The target is a winged helix-turn-helix domain-containing protein from Photobacterium angustum, possibly a single domain of it.

Target sequence: MLNNYRIKNVTFCSNRAVLSNGEQQQELNFTEAKLLEILLSKVNETVLKETLKEFAWQHTVVTDSSLTKSIAKLRKALVFFFRG

Starting nanobody, numbered sequentially along the chain: QVQLVESGGGLVQAGGSLRLSCAASGYTDSIIWMGWYRQAPGKERELVAGINDVGDSIYYADSVKGRFTISRDNAKNTVYLQMNSLKPEDTAVYYCAAIAVLDIGERYWGQGTQVTVSS

Predicted starting complex, target first:
């Protein structure tokens, strides 16, 4: 299912795994895109680490370290568009 | 590195109104969602209302729909909870929360403000 999410002035196309502000783009890998998709779609819910792992790695067993590393990579892509 | 400060809690009679405020400071440009949780004694913390940064996606818990209104002032980095027709069951500590995109997967929390509704 195609979903476009807005993050301030940035659009995230979950189907294409692309972040864009209309002028610049950043591509995410599959895992990063899935992590961002579930986190944006569930802002009104608590999302367990096991749910994140299941969604992003297609139910493959992965470690907390792998999850943390992928979140860090996702943050790096987002920093391209945002400053704190 | 976002700080949230709640205000507006207090004691009010049933049927009355209160307005809670939550001012965000720090790296507020990356905030994509803000919301209000509440926790009554002996109960789990529950989401009451939430609003995204644009203001076009709003959530309310069923128990507060029609009585509570969440709103946002982006110029002040502040979110409000207007609570009308208050009931004793609304008595709780109310916590402001925020999600920042640069810290996605985490929530920032305020220290909480007490709301007490007397019958």
């Amino acid at each position: 299912m195609l979903n476009n999410y807005r993050i301030k002035n940035v659009t995230f196309c979950s189907n294409r795994a692309v972040l864009s502000n209309g002028e610049q783009q950043q591509e995410l890998n599959f895992t990063e895109a899935k992590l961002l998709e579930i986190l944006l779609s569930k802002v009104n819910e608590t999302v367990l680490k096991e749910t994140l792992k299941e969604f992003a790695w297609q139910h493959t067993v992965v470690t907390d370290s792998s999850l943390t590393k992928s979140i860090a990579k996702l943050r790096k892509a987002l920093v391209f568009f945002f400053r704190g | 590195q976002v700080q949230l400060v709640e205000s507006g809690g207090g004691l009010v009679q049933a049927g009355g109104s209160l307005r809670l405020s939550c001012a965000a400071s720090g790296y507020t440009d990356s905030i994509i969602w803000m919301g209000w949780y509440r926790q009554a004694p002996g109960k789990e913390r529950e989401l009451v209302a939430g609003i995204n940064d644009v203001g076009d996606s709003i959530y309310y818990a069923d128990s507060v729909k029609g009585r509570f209104t969440i709103s946002r002032d982006n110029a002040k980095n502040t979110v409000y909870l207007q609570m009308n027709s208050l009931k004793p069951e609304d008595t709780a500590v109310y916590y402001c929360a925020a999600i920042a995109v640069l810290d996605i997967g985490e929530r920032y929390w305020g220290q909480g403000t007490q709301v007490t509704v007397s019958s």

All structures and changes in binding here are predictions, not measurements.

The first mutant changes Val101 to Ile in the binder's CDR3, and is predicted to bind better. Both side chains pack against target Ile7, Leu78 and Phe82, and the extra carbon probably fills this hydrophobic patch more fully. Elsewhere, binder Asp29 gains a backbone hydrogen bond to target Lys8, and binder Arg72 no longer sits near that like charge. Ile101 is kept.

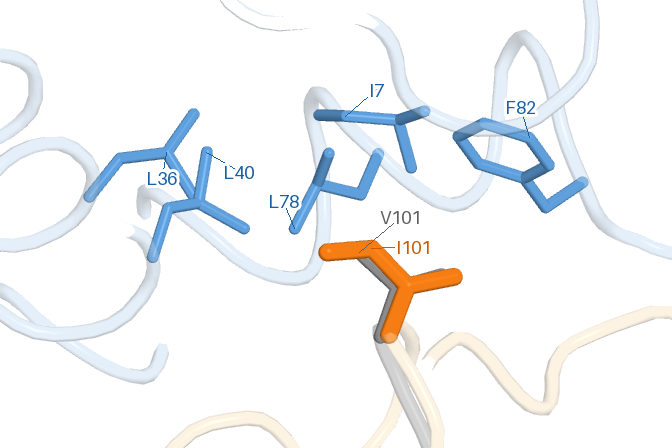
Val101 to Ile near Ile7, Leu78 and Phe82, with the old side chain gray, the new one orange and target residues blue. Here and below, any dashes link polar atoms that lie close in one sampled model; the description keeps to bonds found in a majority of the models.

If Ile32 to Val, Gly105 to Ile and Arg107 to Lys are applied together, predicted binding drops sharply against the best design so far. No reliable complex emerges. Ile32 in CDR1 and Gly105 in CDR3 had only grazed the target, whereas Arg107, also in CDR3, hydrogen-bonded to the backbone of target Val43 and Glu45. Losing those bonds is a plausible cause, but the substitutions cannot be separated.

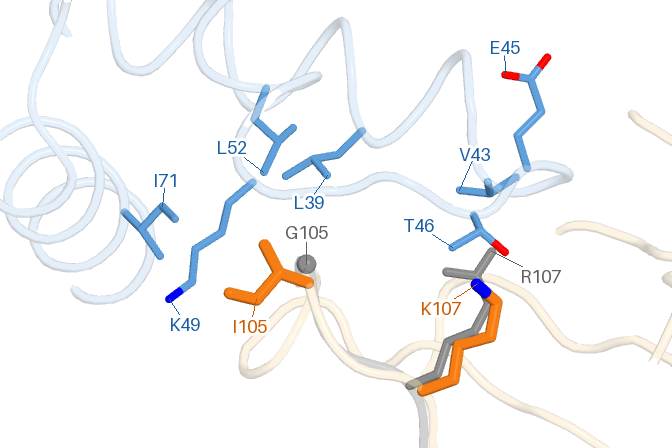
Arg107 to Lys and Gly105 to Ile, with target Leu39, Val43, Glu45 and Ile71.

In the mutant combining Ile101 to Val, Ile104 to Thr and Arg107 to Lys, the modelled hold is much weaker, again without a dependable pose. These CDR3 substitutions undo the first gain, put a smaller, polar residue where Ile104 packed on target Leu39, and replace the arginine. Any could contribute.

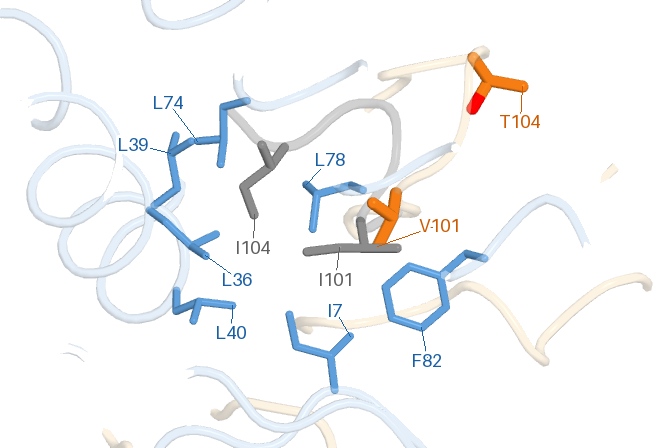
Ile101 to Val and Ile104 to Thr, with target Ile7, Leu39, Leu78 and Phe82.

For Arg107 to Glu alone, the computed verdict is strongly unfavorable. The binder cannot be placed with confidence. Arginine donates hydrogen bonds to backbone carbonyls, which glutamate cannot do, so its links to the Val43 and Glu45 loop look important.

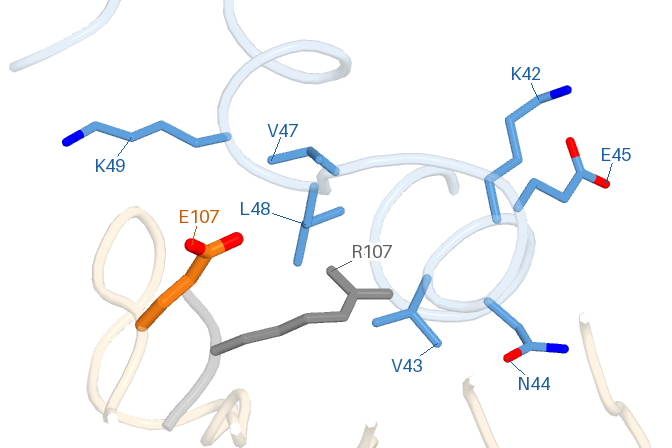
Arg107 to Glu beside target Val43, Asn44 and Glu45.

Ile99 to Val, in CDR3, is predicted to bind worse than the best design so far. Valine still packs on target Val43, though probably less fully. Packing on target Asn44 also passes from binder Tyr59 to Trp33.

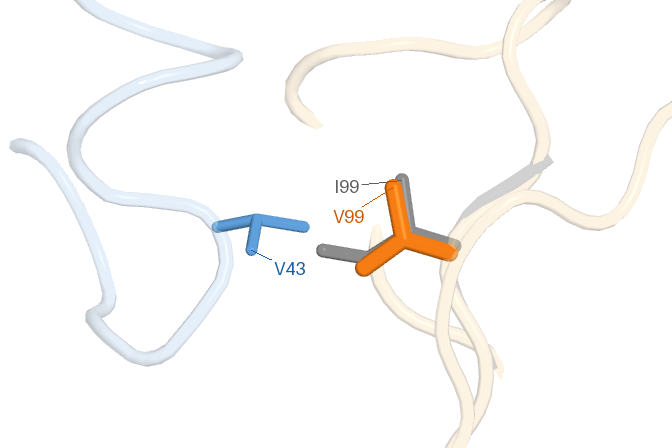
Ile99 to Val beside target Val43.

If the binder takes Ile32 to Val, Trp33 to Phe and Ile104 to Leu, expected binding falls steeply. Previously, Trp33 in CDR1 packed on target Val43 and hydrogen-bonded to Asn44, while Ile104 rested on Leu39. Each substitution is conservative, but the combination has no trustworthy pose to show which is responsible.

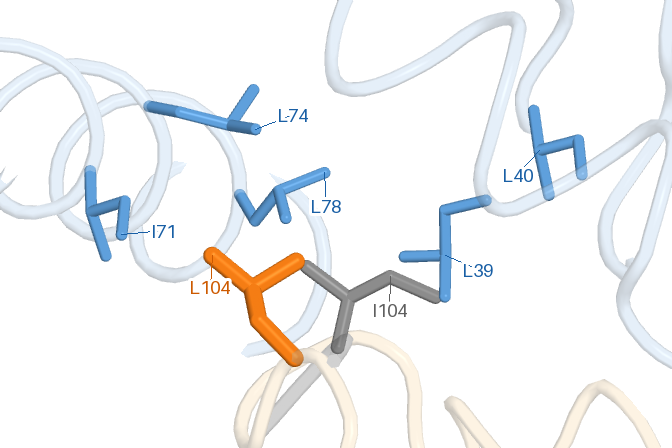
Ile104 to Leu among target Leu39, Leu40, Leu74 and Leu78.

With Trp33 to Leu, the predicted hold is far weaker, and the binder's placement becomes uncertain. Leucine offers neither the indole's hydrogen bond to target Asn44 nor a flat ring against Val43. This mutant alone cannot tell which matters more.

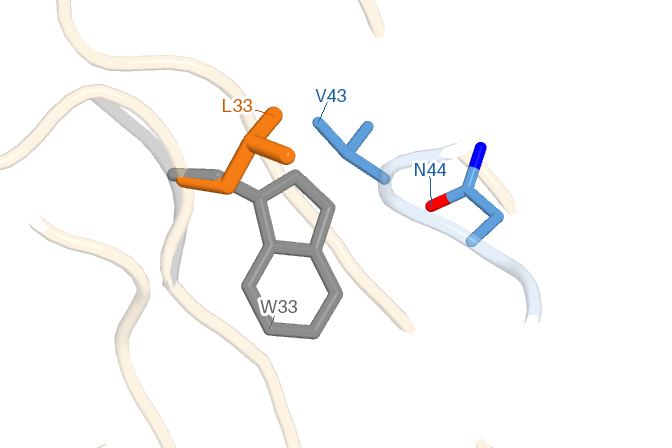
Trp33 to Leu near target Val43 and Asn44, with the mutant laid onto the earlier pose.

Looking at Tyr59 to Met in CDR2, the modelled verdict is unfavorable. Both residues pack on target Asn44, so the contacts offer little explanation. A flexible chain may support that loop less well than a ring.

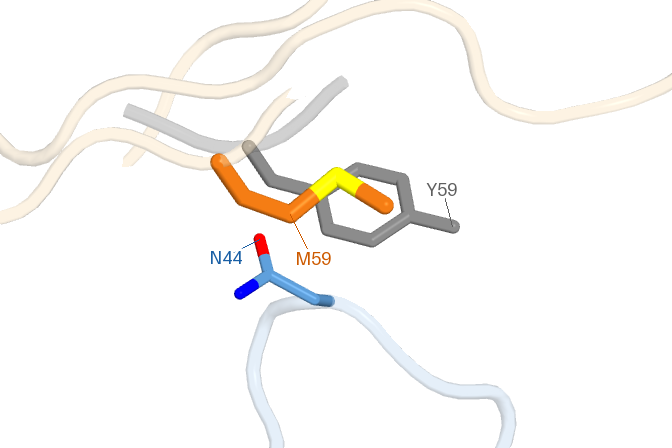
Tyr59 to Met beside target Asn44.

Asp29 to Leu, in CDR1, comes out far worse in prediction. The backbone hydrogen bond to target Lys8 survives, and the contacts leave the drop unexplained. An exposed hydrophobic side chain or an altered loop shape might be the cost.

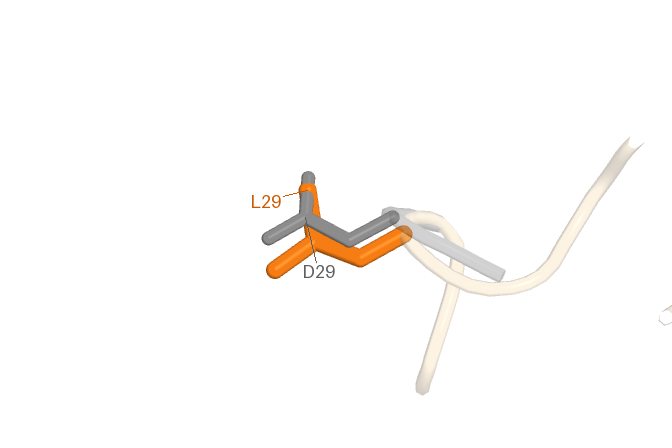
Asp29 to Leu, with no target residue close enough to draw.

If Gly55 to Met is introduced in CDR2, predicted binding goes up. Glycine had no steady contact, while methionine packs on Tyr5 in a target strand. Binder Val54 joins it there, and Asn52 reaches target Val43. The added packing apparently outweighs losses at target Lys8, namely the Asp29 hydrogen bond and the packing and salt bridge from Asp53. Met55 joins Ile101 in the best design so far.

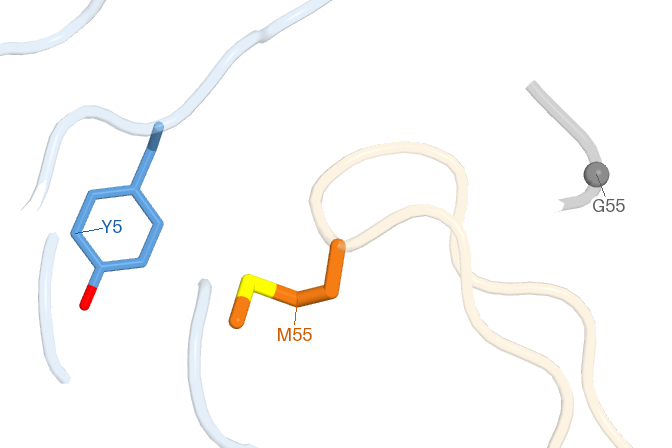
Gly55 to Met beside target Tyr5, with the old binder laid onto the new pose.

In the mutant carrying Leu102 to Gly, Gly105 to Ala and Arg107 to Pro, the computed hold is much weaker. The pose shifts. Leu102 had packed on target Leu78, Val79, Phe82 and Gly84, but glycine only brushes Arg75. Pro107 loses the bonds to Val43 and Glu45. New contacts, including Ala105 on target His59 and a backbone bond between Met55 and target Arg6, apparently cannot compensate for these combined CDR3 losses.

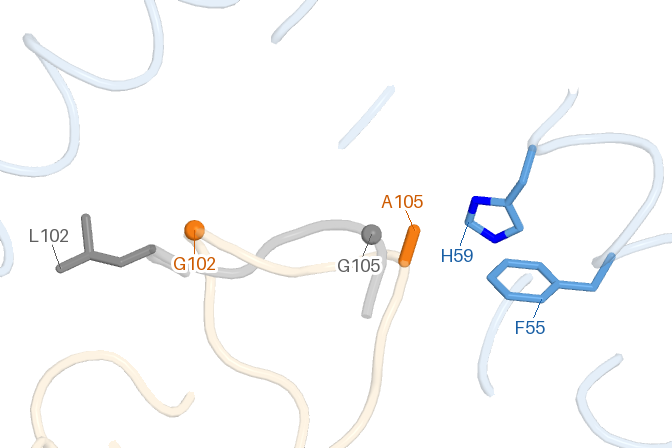
Leu102 to Gly and Gly105 to Ala, with target Phe55 and His59 and the old binder laid onto the new pose.

For Ile104 to Leu alone, the predicted verdict is strongly unfavorable. Leucine still packs on target Leu39, but the backbone hydrogen bond from position 104 to target Arg75 disappears. Isoleucine's branching near the backbone may hold CDR3 in the shape that bond needs. Added packing by Val54 on target Leu40 and Leu102 on Arg83 does not rescue it.

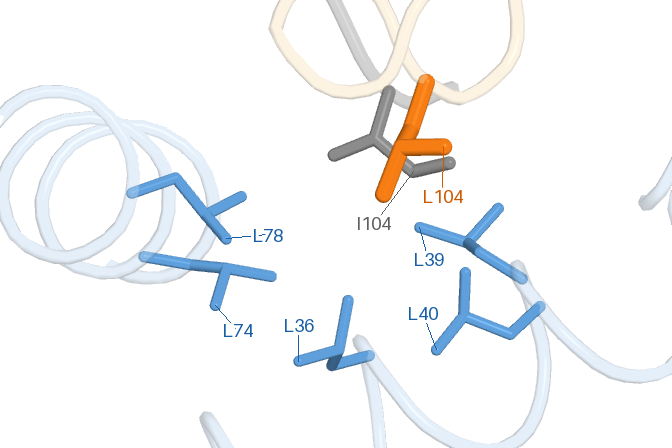
Ile104 to Leu among target Leu36, Leu39, Leu74 and Leu78.

Ala100 to Ser, in CDR3, is predicted to bind far worse than the best design so far. Neither residue steadily touches the target. Binder Leu102 loses its packing on target Phe82, while contacts form around target Ile7 and Lys8. The effect is probably indirect, through loop shape, and may depend on the surrounding residues.

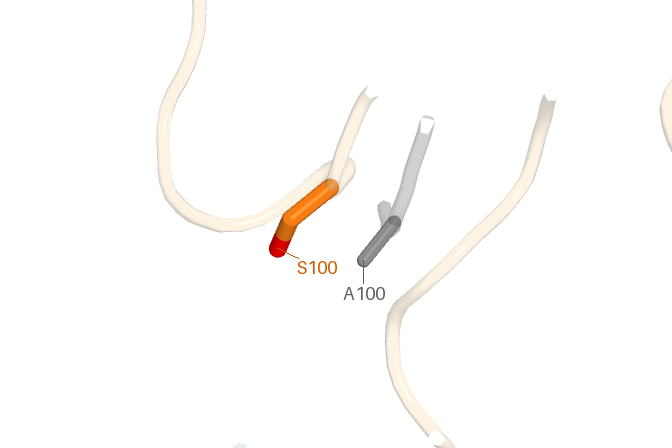
Ala100 to Ser, with no target residue near enough to show.

If Trp33 to Phe is applied by itself, modelled binding rises. Phenylalanine keeps the packing on target Val43 and gives up the hydrogen bond to Asn44. Binder Val54 gains packing on target Leu40, while Tyr59 loses its packing on Asn44. Since leucine fared so poorly, position 33 seems to need an aromatic ring more than a hydrogen bond. Phe33 is carried forward, a reminder that a failed combination can hide a useful substitution.

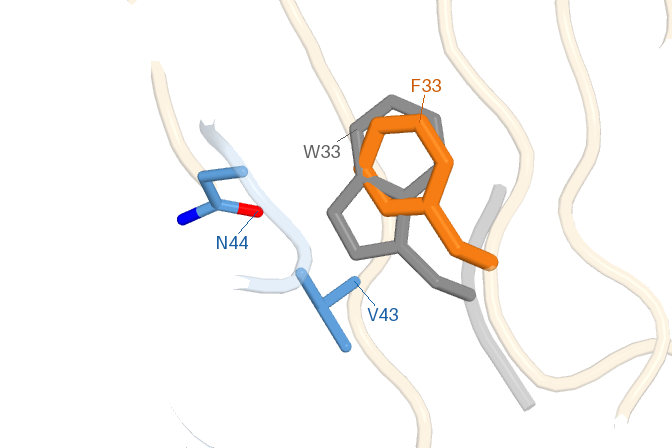
Trp33 to Phe beside target Val43 and Asn44.

In the mutant with Tyr59 to Arg, Asp103 to Glu and Arg107 to Lys, the expected hold is far weaker. Position 59 only skims target Asn44, before and after. Glu103 in CDR3 forms a salt bridge with target Arg75, but Lys107 fails to reproduce the backbone bonds to Val43 and Glu45. Binder Leu47, Asn52 and Ile104 also lose packing, while Ile32, Phe33 and Ile99 gain some. Every mutant lacking Arg107 fares badly, which points to that position without isolating it here.

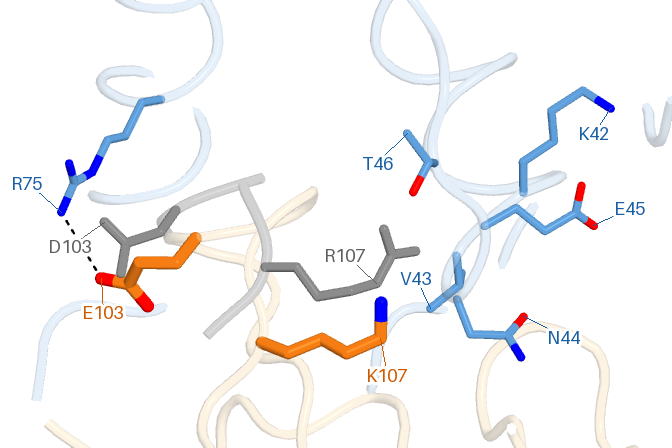
Arg107 to Lys and Asp103 to Glu, with target Val43, Asn44, Glu45 and Arg75.

Looking at Ala100 to Ser, Asp103 to Asn and Gly105 to Pro together, the computed verdict is favorable. Asp103 only grazed target Arg75, whereas Asn103 makes a backbone hydrogen bond to it. Pro105 turns a glancing contact into packing on target Leu39 and Ile71 and may stiffen CDR3, though Ile104 loses its packing on Leu74. Ser100 still has no steady contact, and its earlier penalty is either offset or absent in this setting. All three are kept, with no way to assign individual credit.

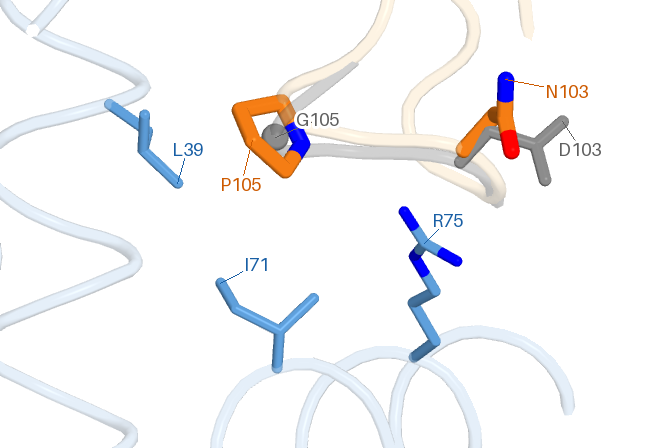
Gly105 to Pro and Asp103 to Asn, with target Leu39, Ile71 and Arg75.

Ile99 to Pro is predicted to bind far worse than the best design so far. Proline hardly reaches target Val43. Binder Tyr27, Asn52 and Met55 lose packing, despite new contacts from Ser30, Ile32 and Tyr37. As with valine, a shorter side chain seems to cover Val43 poorly, and proline may also distort the base of CDR3.

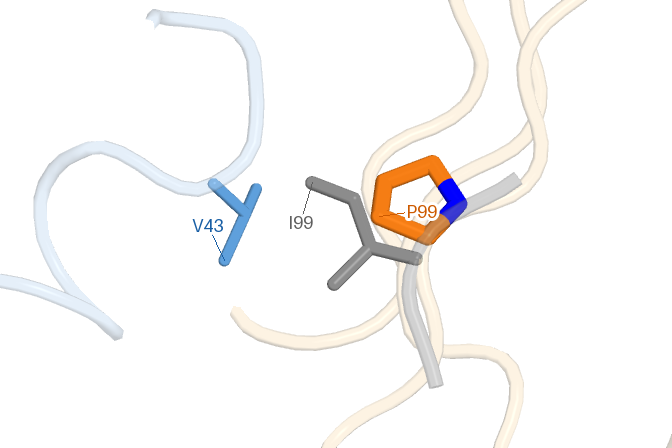
Ile99 to Pro beside target Val43.

The best design overall combines Trp33 to Phe, Gly55 to Met, Ala100 to Ser, Val101 to Ile, Asp103 to Asn and Gly105 to Pro. It is predicted to bind far better than the starting nanobody, with a confidently modelled interface.

Final sequence: QVQLVESGGGLVQAGGSLRLSCAASGYTDSIIFMGWYRQAPGKERELVAGINDVMDSIYYADSVKGRFTISRDNAKNTVYLQMNSLKPEDTAVYYCAAISILNIPERYWGQGTQVTVSS

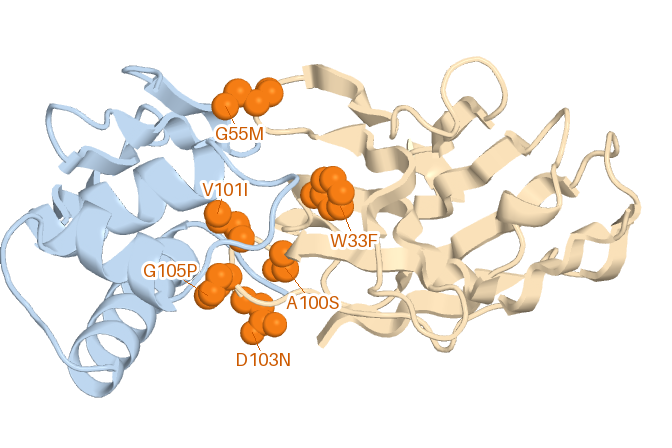
The final complex, with the target pale blue, the binder pale orange and the changed side chains as orange spheres.

The predictions favor a hydrophobic CDR3 spread over the target's helices and nearby residues: Ile101 on Ile7, Leu78 and Phe82, Leu102 on Leu78, Val79 and Phe82, and Ile104 and Pro105 on Leu39. Backbone hydrogen bonds from binder positions 103 and 104 tie this stretch to target Arg75. At the target's Val43 to Glu45 loop, they favor an aromatic ring at binder position 33, preferably phenylalanine, isoleucine at 99 and arginine at 107 to bond with the backbone. Methionine at 55 extends the packing to target Leu2, Tyr5 and Ser41.

They argue against replacing Arg107, shortening Ile99, or placing leucine at 29, 33 or 104. Methionine at 59 is also disfavored, as is serine at 100 without the accompanying substitutions. Across these mutants, close packing and preserved backbone bonds appear to count for more than salt bridges.